# Minibinder design against a ketosteroid isomerase-like protein

The target was a ketosteroid isomerase-like protein from Burkholderiales.

Target sequence: MKLANHATAAAAAVLGVMMVMPASAQPAAPLQALDRDPLTLQVAEAERAFARTMAQRDLAAFAQFVSEDALFFAGRKTQKGRAEVVAAWKRFFDGAQAPFSWAPDQVELAPGGQFAYSTGPVWGPDGKLISRFNTVWRLESPGVWRVLYDRGEALPCDCAKP

Starting binder sequence: GGIDLKIIREIIAFMRLLAERAAANSDDGSFQRRFAAMLERFREASKGKDPTDDQAILIQFFFQFIRELRRRAAQ

Predicted structure:
Amino acid sequence: MKLANHATAAAAAVLGVMMVMPASAQPAAPLQALDRDPLTLQVAEAERAFARTMAQRDLAAFAQFVSEDALFFAGRKTQKGRAEVVAAWKRFFDGAQAPFSWAPDQVELAPGGQFAYSTGPVWGPDGKLISRFNTVWRLESPGVWRVLYDRGEALPCDCAKP
Amino acid sequence: GGIDLKIIREIIAFMRLLAERAAANSDDGSFQRRFAAMLERFREASKGKDPTDDQAILIQFFFQFIRELRRRAAQ
């Protein structure tokens, strides 16, 4: 048990002891839509690892997640290919503090397991929800998922409950 | 076509699968009609001259389609 099991066990023990605490002390909702099969978990972990490159201020690692065939939709501009994406995203890696963070709350596999879709919240540095991301992943070799398509979106209006 | 045509066909198949899943949950034809309408808009907007532009058009429609599916699933 190298590392993640310690953190998981500690969190579970804390939650068990705090069962009488108010609901507001609960951690953020878990990724309940993501546990159906190993490829779904693999894509979820790819998205988490992709998000960690921003948190770690590691532009080179970020670039490795971006497909050579990528299309990133940034408003009215489309960034085409890894070089354009990295050039456009470089400014987000300036400085010690990441300008945003994200995590997946939903993953869907395409038939045949060659593509996947992931989405989830995007938070500002103060932890406030500011956006939602959308990613299409391509399996480019065994165990290697790269971002093929990416689009952030404004939050929907508060017209109905989630 | 080229490699881009293979990606386009796979994304269309993905949209169809998602539409079928949504229809199974709420049993109305609206997602199938929306899927067909998006394919028709793609065909009308596609010029066939630049595979990257055609791909970008389809993928923007894909994201719109997915957003609508997610919005309705939240109701």

All structures and binding effects described here came from computed predictions, and none was measured.

1. The first candidate carried Q55->Y in binder helix 3, where the glutamine lay against target L71 and Y149 and hydrogen-bonded to the latter. It ranked worse than the starting design. Tyrosine kept the same partners and the hydrogen bond, but the binder shifted, perhaps to accommodate the bulkier ring.

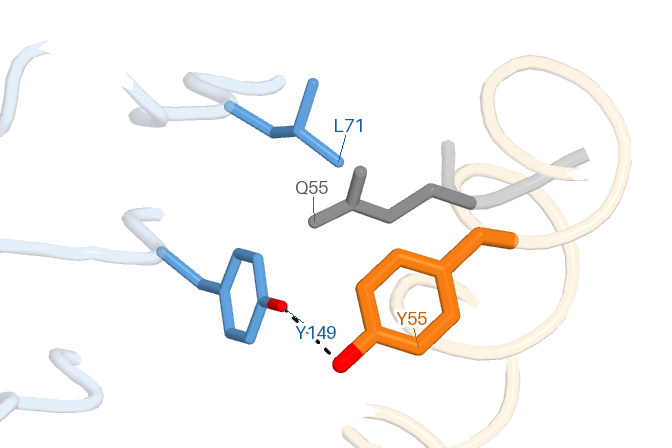
Q55->Y beside target L71 and Y149, with the old side chain in gray, the new one in orange and target residues in blue. Here and below, any dashes link polar atoms that lie close in one sampled model; the discussion ignores those that don't recur across predictions.

2. R70->V replaced a helix 3 arginine that hydrogen-bonded to target Y117 and N134, formed a salt bridge with E153 and rested against the like-charged R132. Predicted binding was much weaker. Valine touched target Q106 and Y117 in an altered pose. A short nonpolar side chain could not supply the arginine's polar links, which probably explained the loss.

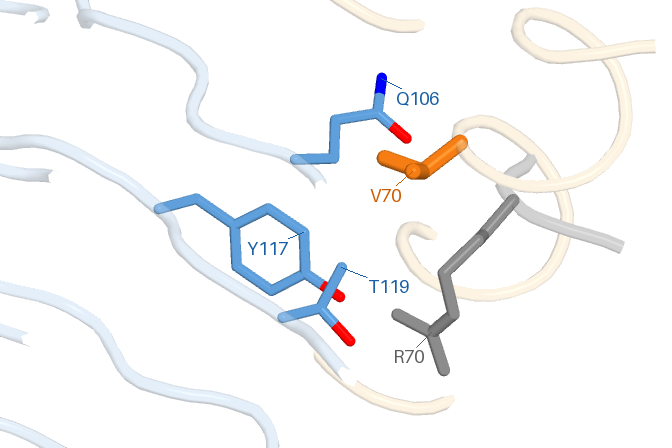
R70->V with target Q106, Y117 and T119, the old binder superimposed on the new pose.

3. Q64->D put a negative charge at a helix 3 position that had no lasting contact with the target. The candidate was superior by the score and became the parent sequence. The aspartate formed a salt bridge with target R151, and binder Q60 gained a hydrogen bond to the same arginine. Pairing with that positive charge was the likely benefit, and it cost no existing contact.

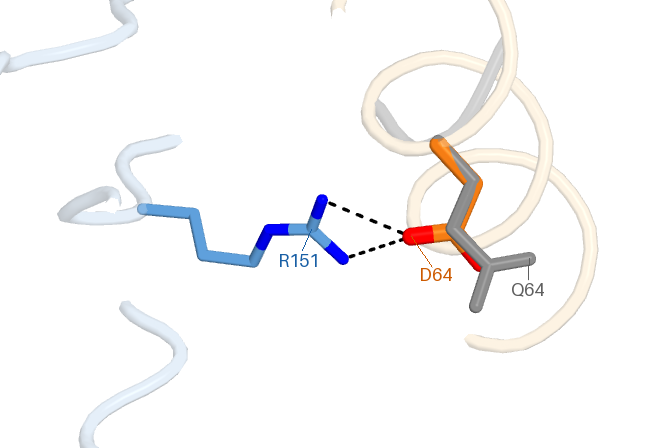
Q64->D next to target R151.

4. L18->V/I66->L altered a helix 1 leucine that touched target E108 and a helix 3 isoleucine that touched target Y117. Predicted binding grew stronger, and both changes were carried forward. V18 reached target Y117 as well as E108, while L66 stayed on Y117. Binder F14 gained target F115, although binder E10 and F62 lost contacts. The nonpolar side chains may have fitted better around the tyrosine, but neither change was tried alone.

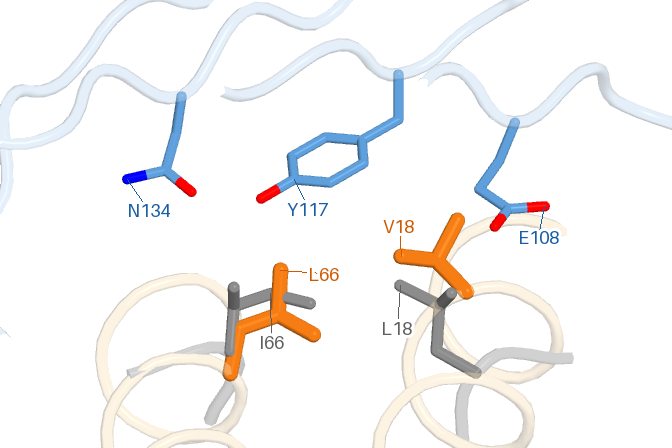
L18->V/I66->L with target E108, Y117 and N134, the old binder superimposed on the new pose.

5. V18->K/R70->P exchanged the valine on target E108 and Y117, along with the arginine bonded to target Y117, N134 and E153. This candidate ranked worse than the parent sequence. K18 made a salt bridge with target E108, but P70 held no contact, and as the binder moved, its F14 left target L109, A116 and Y117. Proline probably disturbed the helix besides removing the arginine's bonds.

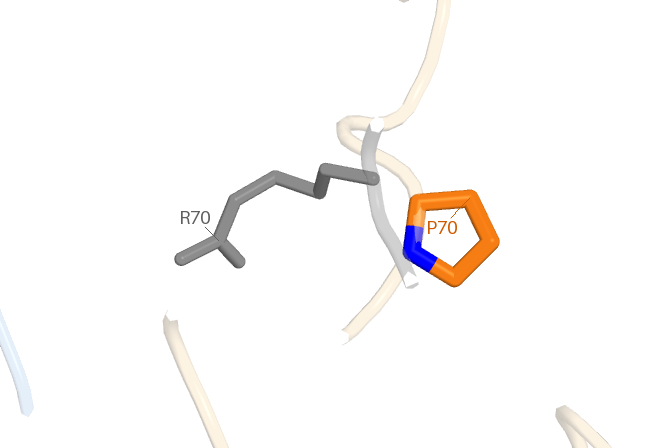
R70->P, with the old binder superimposed on the new pose and no target residue near enough to draw.

6. In R21->Y/D64->E/L66->W/R70->S, the old R21, D64 and R70 formed salt bridges with target E108, R151 and E153, respectively, and L66 lay on target Y117. The result was far inferior by the score. No reliable placement of the binder emerged, so its contacts could not be read. Losing both arginines while adding a bulky tryptophan was a plausible cause.

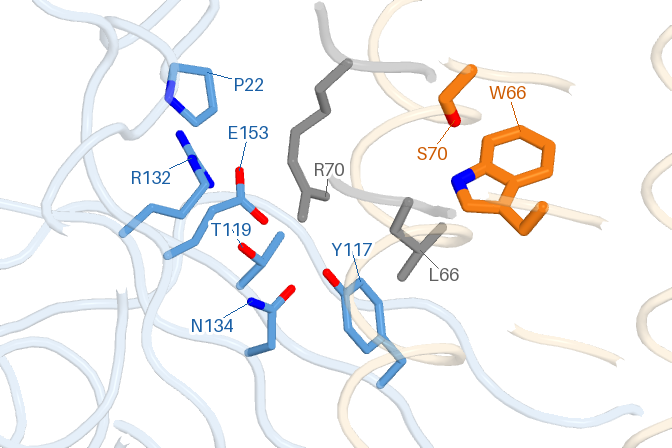
R70->S and L66->W placed on the earlier design's pose, near target Y117, R132, N134 and E153.

7. I11->A/F14->Y changed helix 1, where I11 touched target F115 and Y149, and F14 nestled among target E108, L109, A110, F115, A116 and Y117. Predicted binding weakened sharply. In the shifted complex A11 had no stable partner, Y14 only grazed target E108, L109 and P111, and binder L17 and V18 lost their contacts. The smaller alanine, an added hydroxyl that was hard to bury, or both may have unseated the helix.

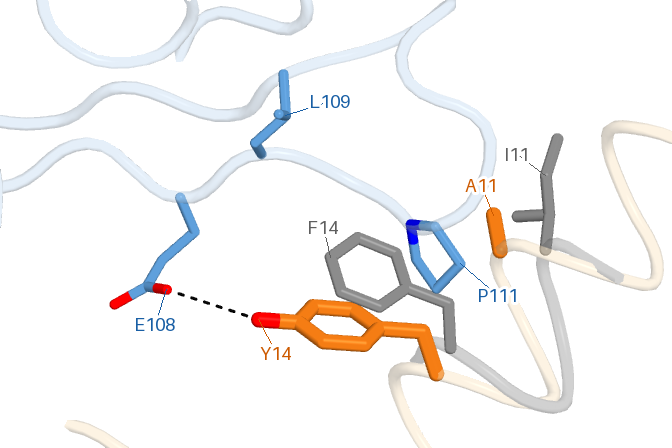
I11->A/F14->Y with target E108, L109 and P111, the old binder superimposed on the new pose.

8. The next candidate was I3->S/E10->G/A56->K/I59->L. The loop residue I3 had touched target L148, E10 had brushed target F115, and A56 and I59 had lain on target F73, with I59 also reaching target Y149. It ranked far worse. Of the new residues only L59 stayed in contact, and the pose moved. Lost nonpolar packing and a helix-loosening glycine could each have contributed.

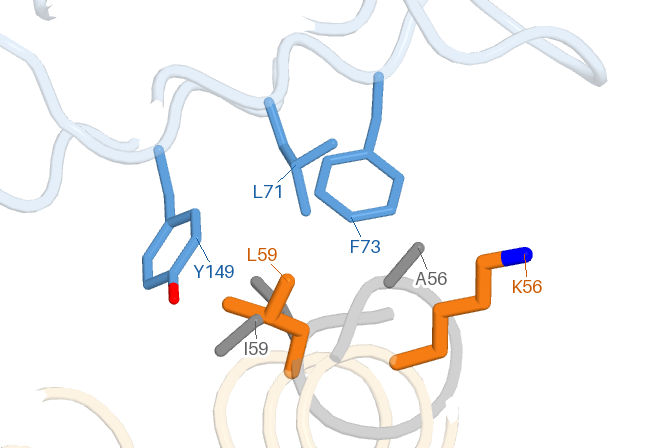
A56->K and I59->L with target L71, F73 and Y149.

9. F14->L/R21->Y/R67->Q/R70->I removed the ring lodged beside target A110 and Y117, the salt bridge to target E108, and two arginines that contacted target E153. Predicted binding was far weaker, and the binder's position on the target was left uncertain. Stripping positive charge from a face that met acidic residues may have mattered, though no single change could be blamed.

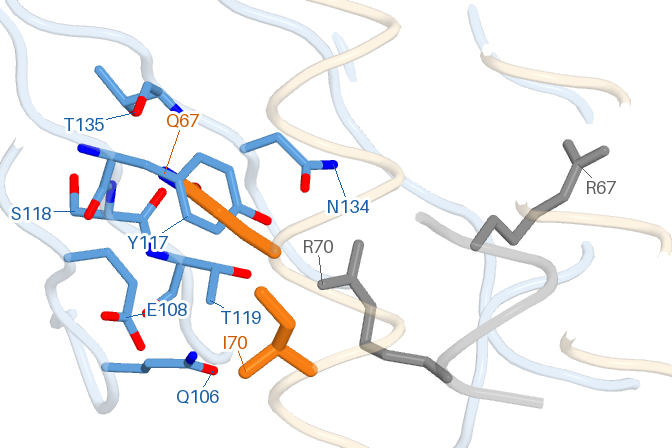
R67->Q and R70->I placed on the earlier design's pose, with target residues including E108, Y117, T119 and N134.

10. I7->F/L17->P/L66->F/R67->K replaced residues resting on target F115, P111, Y117 and E153, respectively. By the score, the candidate was greatly inferior. F66 and K67 kept those partners, but F7 moved to target Y149, P17 lost contact, and binder V18 came away from the target in a shifted pose. A proline within helix 1 was a likely source of trouble, possibly compounded by the larger rings.

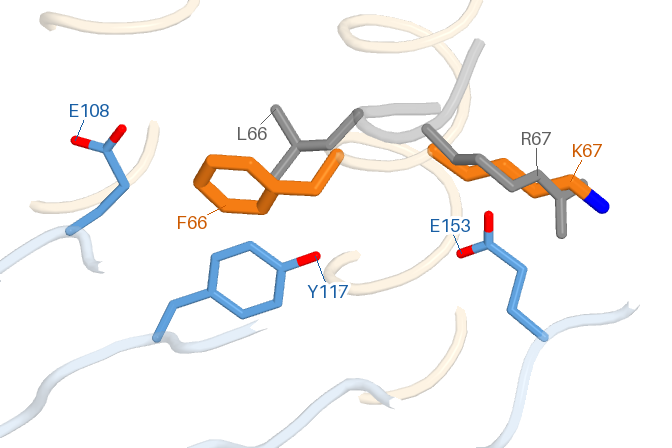
L66->F and R67->K with target E108, Y117 and E153, the old binder superimposed on the new pose.

11. R21->K/N25->Q/F31->G/R67->A spanned all three helices. R21 had paired with target E108, R67 had touched target E153 while sitting near the positive R151, and N25 and F31 had no regular target partner. The candidate ranked better and became the parent sequence. K21 kept the salt bridge and also pressed against target E108, while A67 still touched target E153. Binder I3 and M15 gained target D69 and V136, respectively, although binder D53 lost its salt bridge to target K80. Relief of charge repulsion at position 67 may have helped, but the changes were not separated.

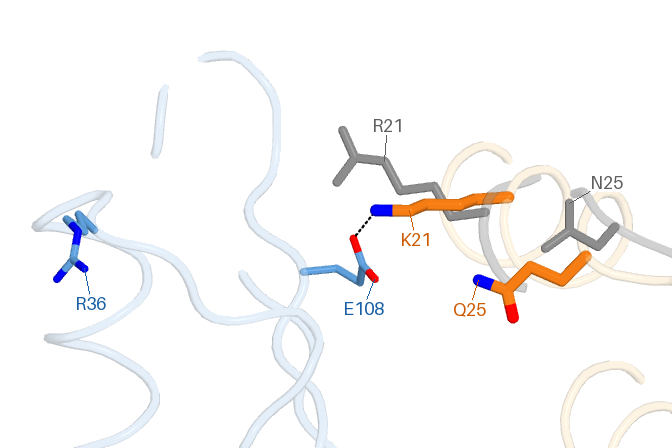
R21->K and N25->Q with target R36 and E108.

12. F14->L/F61->R exchanged the phenylalanine seated between target segments E108–A110 and F115–Y117, and another in helix 3 with no sustained target contact. Predicted binding was much weaker than for the new parent sequence. L14 retained most of the site but missed target L109, and binder L17 left target P111. R61 found no target partner, so any harm it did may have come through the binder's own fold.

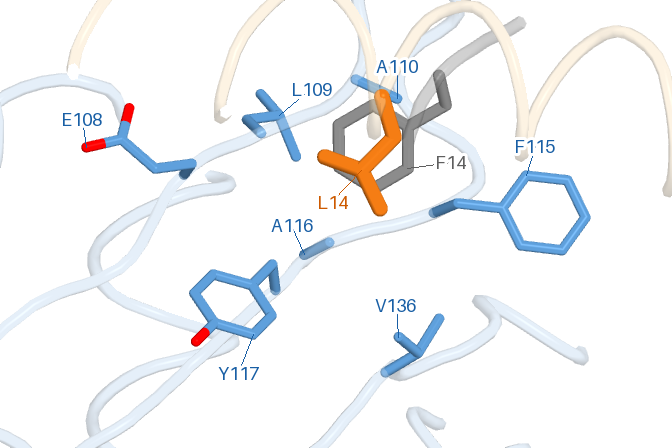
F14->L among target E108, L109, A110, F115, A116, Y117 and V136.

13. K21->R/Q55->A/D64->E/A67->R involved the salt bridges to target E108 and R151, the hydrogen bond to target Y149 and the small contact with target E153. It ranked far worse. The binder shifted, and although R67 formed a salt bridge with target E153, R21 and E64 made only glancing contacts and A55 had none that lasted. The new ion pair apparently could not repay the polar links lost.

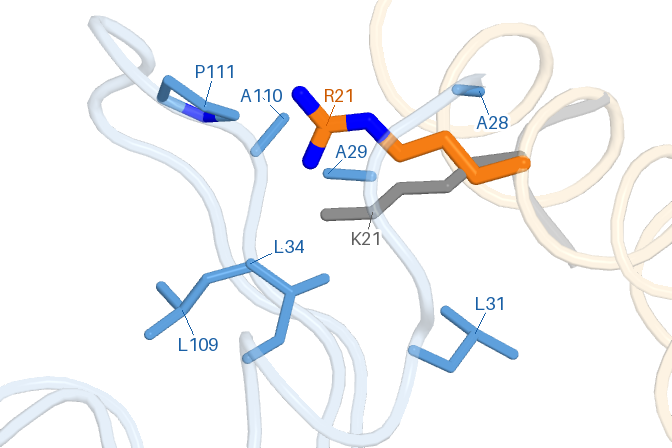
K21->R with target residues including L34, L109, A110 and P111, the old binder superimposed on the new pose.

14. A56->E lengthened a helix 3 side chain that sat against target F73. Predicted binding was about the same, and the parent sequence was retained. Glutamate kept that contact and added packing and a hydrogen bond with target T78. The cost of drawing a charged group partly out of water may have cancelled the gain.

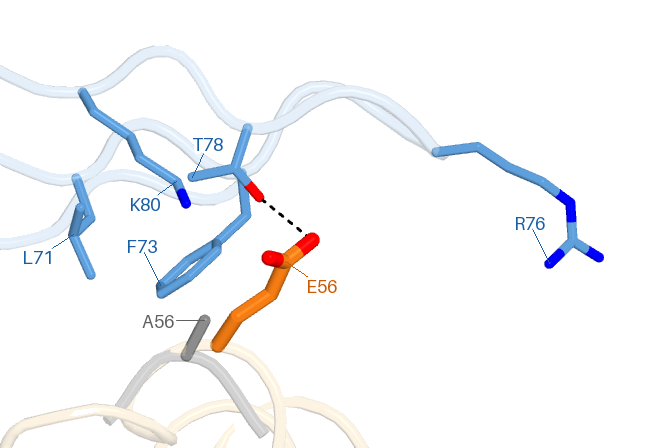
A56->E with target L71, F73, R76, T78 and K80.

15. S26->A/A56->E combined the same change beside target F73 with one at a loop serine that had no persistent target contact. This pair was far inferior by the score. In a shifted pose, E56 formed a salt bridge with target K80 but no hydrogen bond to T78, and binder F63 lost target Y117. Since A56->E alone had been neutral, the comparison implicated S26->A, at least in this pairing. The contacts did not explain why.

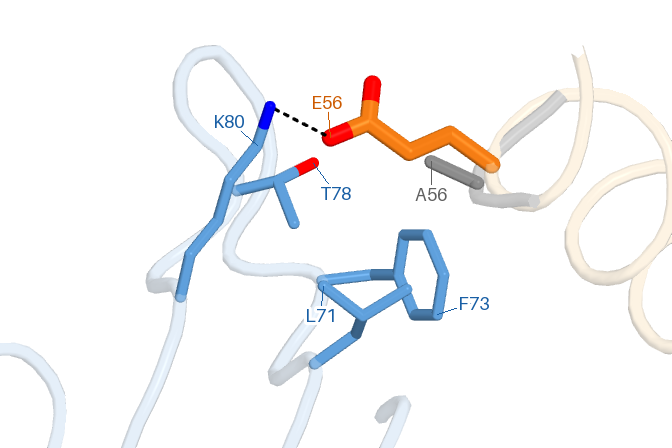
A56->E with target L71, F73, T78 and K80.

16. F14->L was then made alone, at the ring that spanned target E108–A110 and F115–Y117. Predicted binding was weaker. Leucine held target A110 and F115–Y117 but not E108 or L109, and binder L17 again lost target P111. The smaller side chain seemed to fill the site incompletely. The milder loss than in candidate 12 suggested that F61->R had carried a cost of its own.

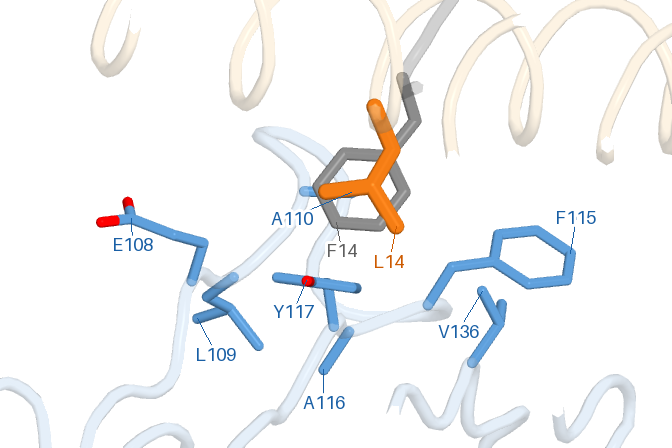
F14->L beside target E108–A110, F115–Y117 and V136.

17. F14->M/Q60->L/F63->M/L66->V altered that same ring and three helix 3 residues. Q60 had touched target F73 and hydrogen-bonded to R151, F63 had spread across target F73, Y117, N134, V136, Y149 and R151, and L66 had met target Y117. The candidate ranked much worse. M14 missed target E108 and L109, L60 lacked the hydrogen bond, M63 kept only target Y117 and N134, and V66 fell out of contact. Thinner packing along both helices was the probable cause.

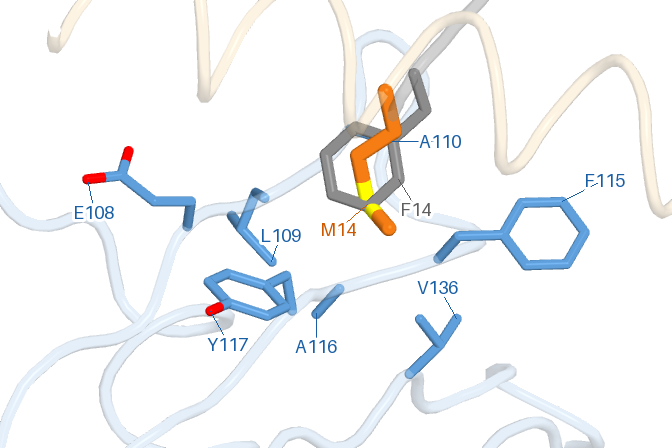
F14->M among target E108–A110, F115–Y117 and V136.

18. F14->L/R72->Q again replaced the ring between target E108–A110 and F115–Y117, together with a helix 3 arginine that did not consistently reach the target. It was inferior by the score. L14 made the same contacts as in candidate 16, and Q72 gained none. The similar outcome suggested that F14->L accounted for most of the loss.

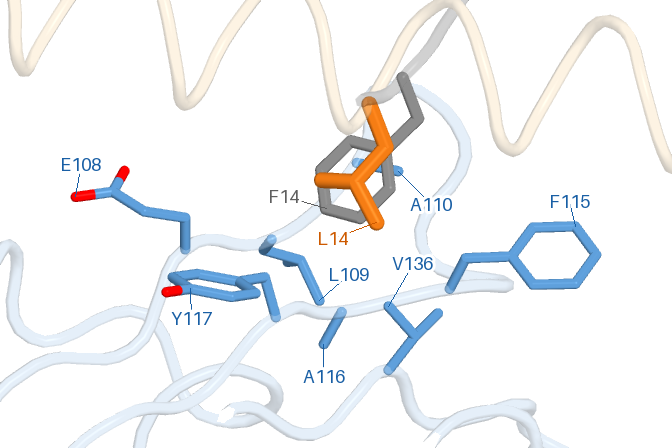
F14->L with target E108–A110, F115–Y117 and V136.

The best design was candidate 11, which ranked far better than the start and had a confidently predicted interface. It had accumulated L18->V/R21->K/N25->Q/F31->G/Q64->D/I66->L/R67->A.

Final binder sequence: GGIDLKIIREIIAFMRLVAEKAAAQSDDGSGQRRFAAMLERFREASKGKDPTDDQAILIQFFFDFLAELRRRAAQ

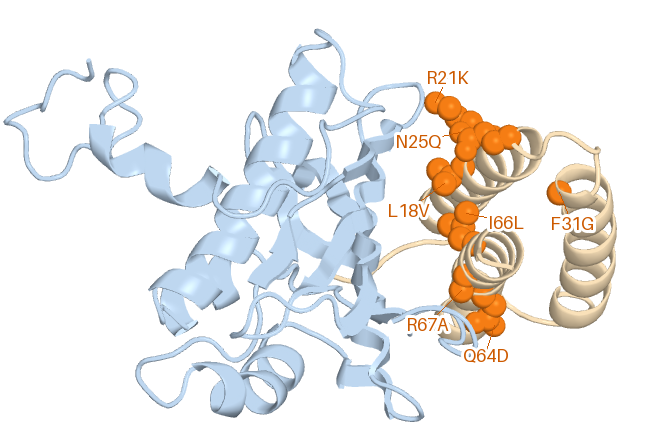
The whole final complex, with the target in pale blue, the binder in pale orange and side chains that differ from the start as orange spheres.

The predictions favored two helices laid across the target's strands, each with a broadly packed phenylalanine. In helix 1, binder F14 filled the site between target E108–A110 and F115–Y117, and every candidate that replaced it ranked worse, although only leucine was tried alone. In helix 3, binder F63 covered the patch around target F73, V136 and Y149. Aliphatic side chains completed the surface, with I7 and I11 on target F115, L17 on target P111, V18 and L66 on target Y117, and I59 on target Y149.

Around this core, the predictions favored matched polar groups: arginine at binder position 70 for target Y117, N134 and E153, aspartate at 64 for target R151, a positive side chain at 21 for target E108, and glutamine over tyrosine at 55 for target Y149. Single changes supported the choices at 55, 64 and 70. The changes to avoid were shrinking binder F14 and removing binder R70 and, on the less direct evidence of combined changes, putting proline in the contacting helices or making F61->R or S26->A away from the interface.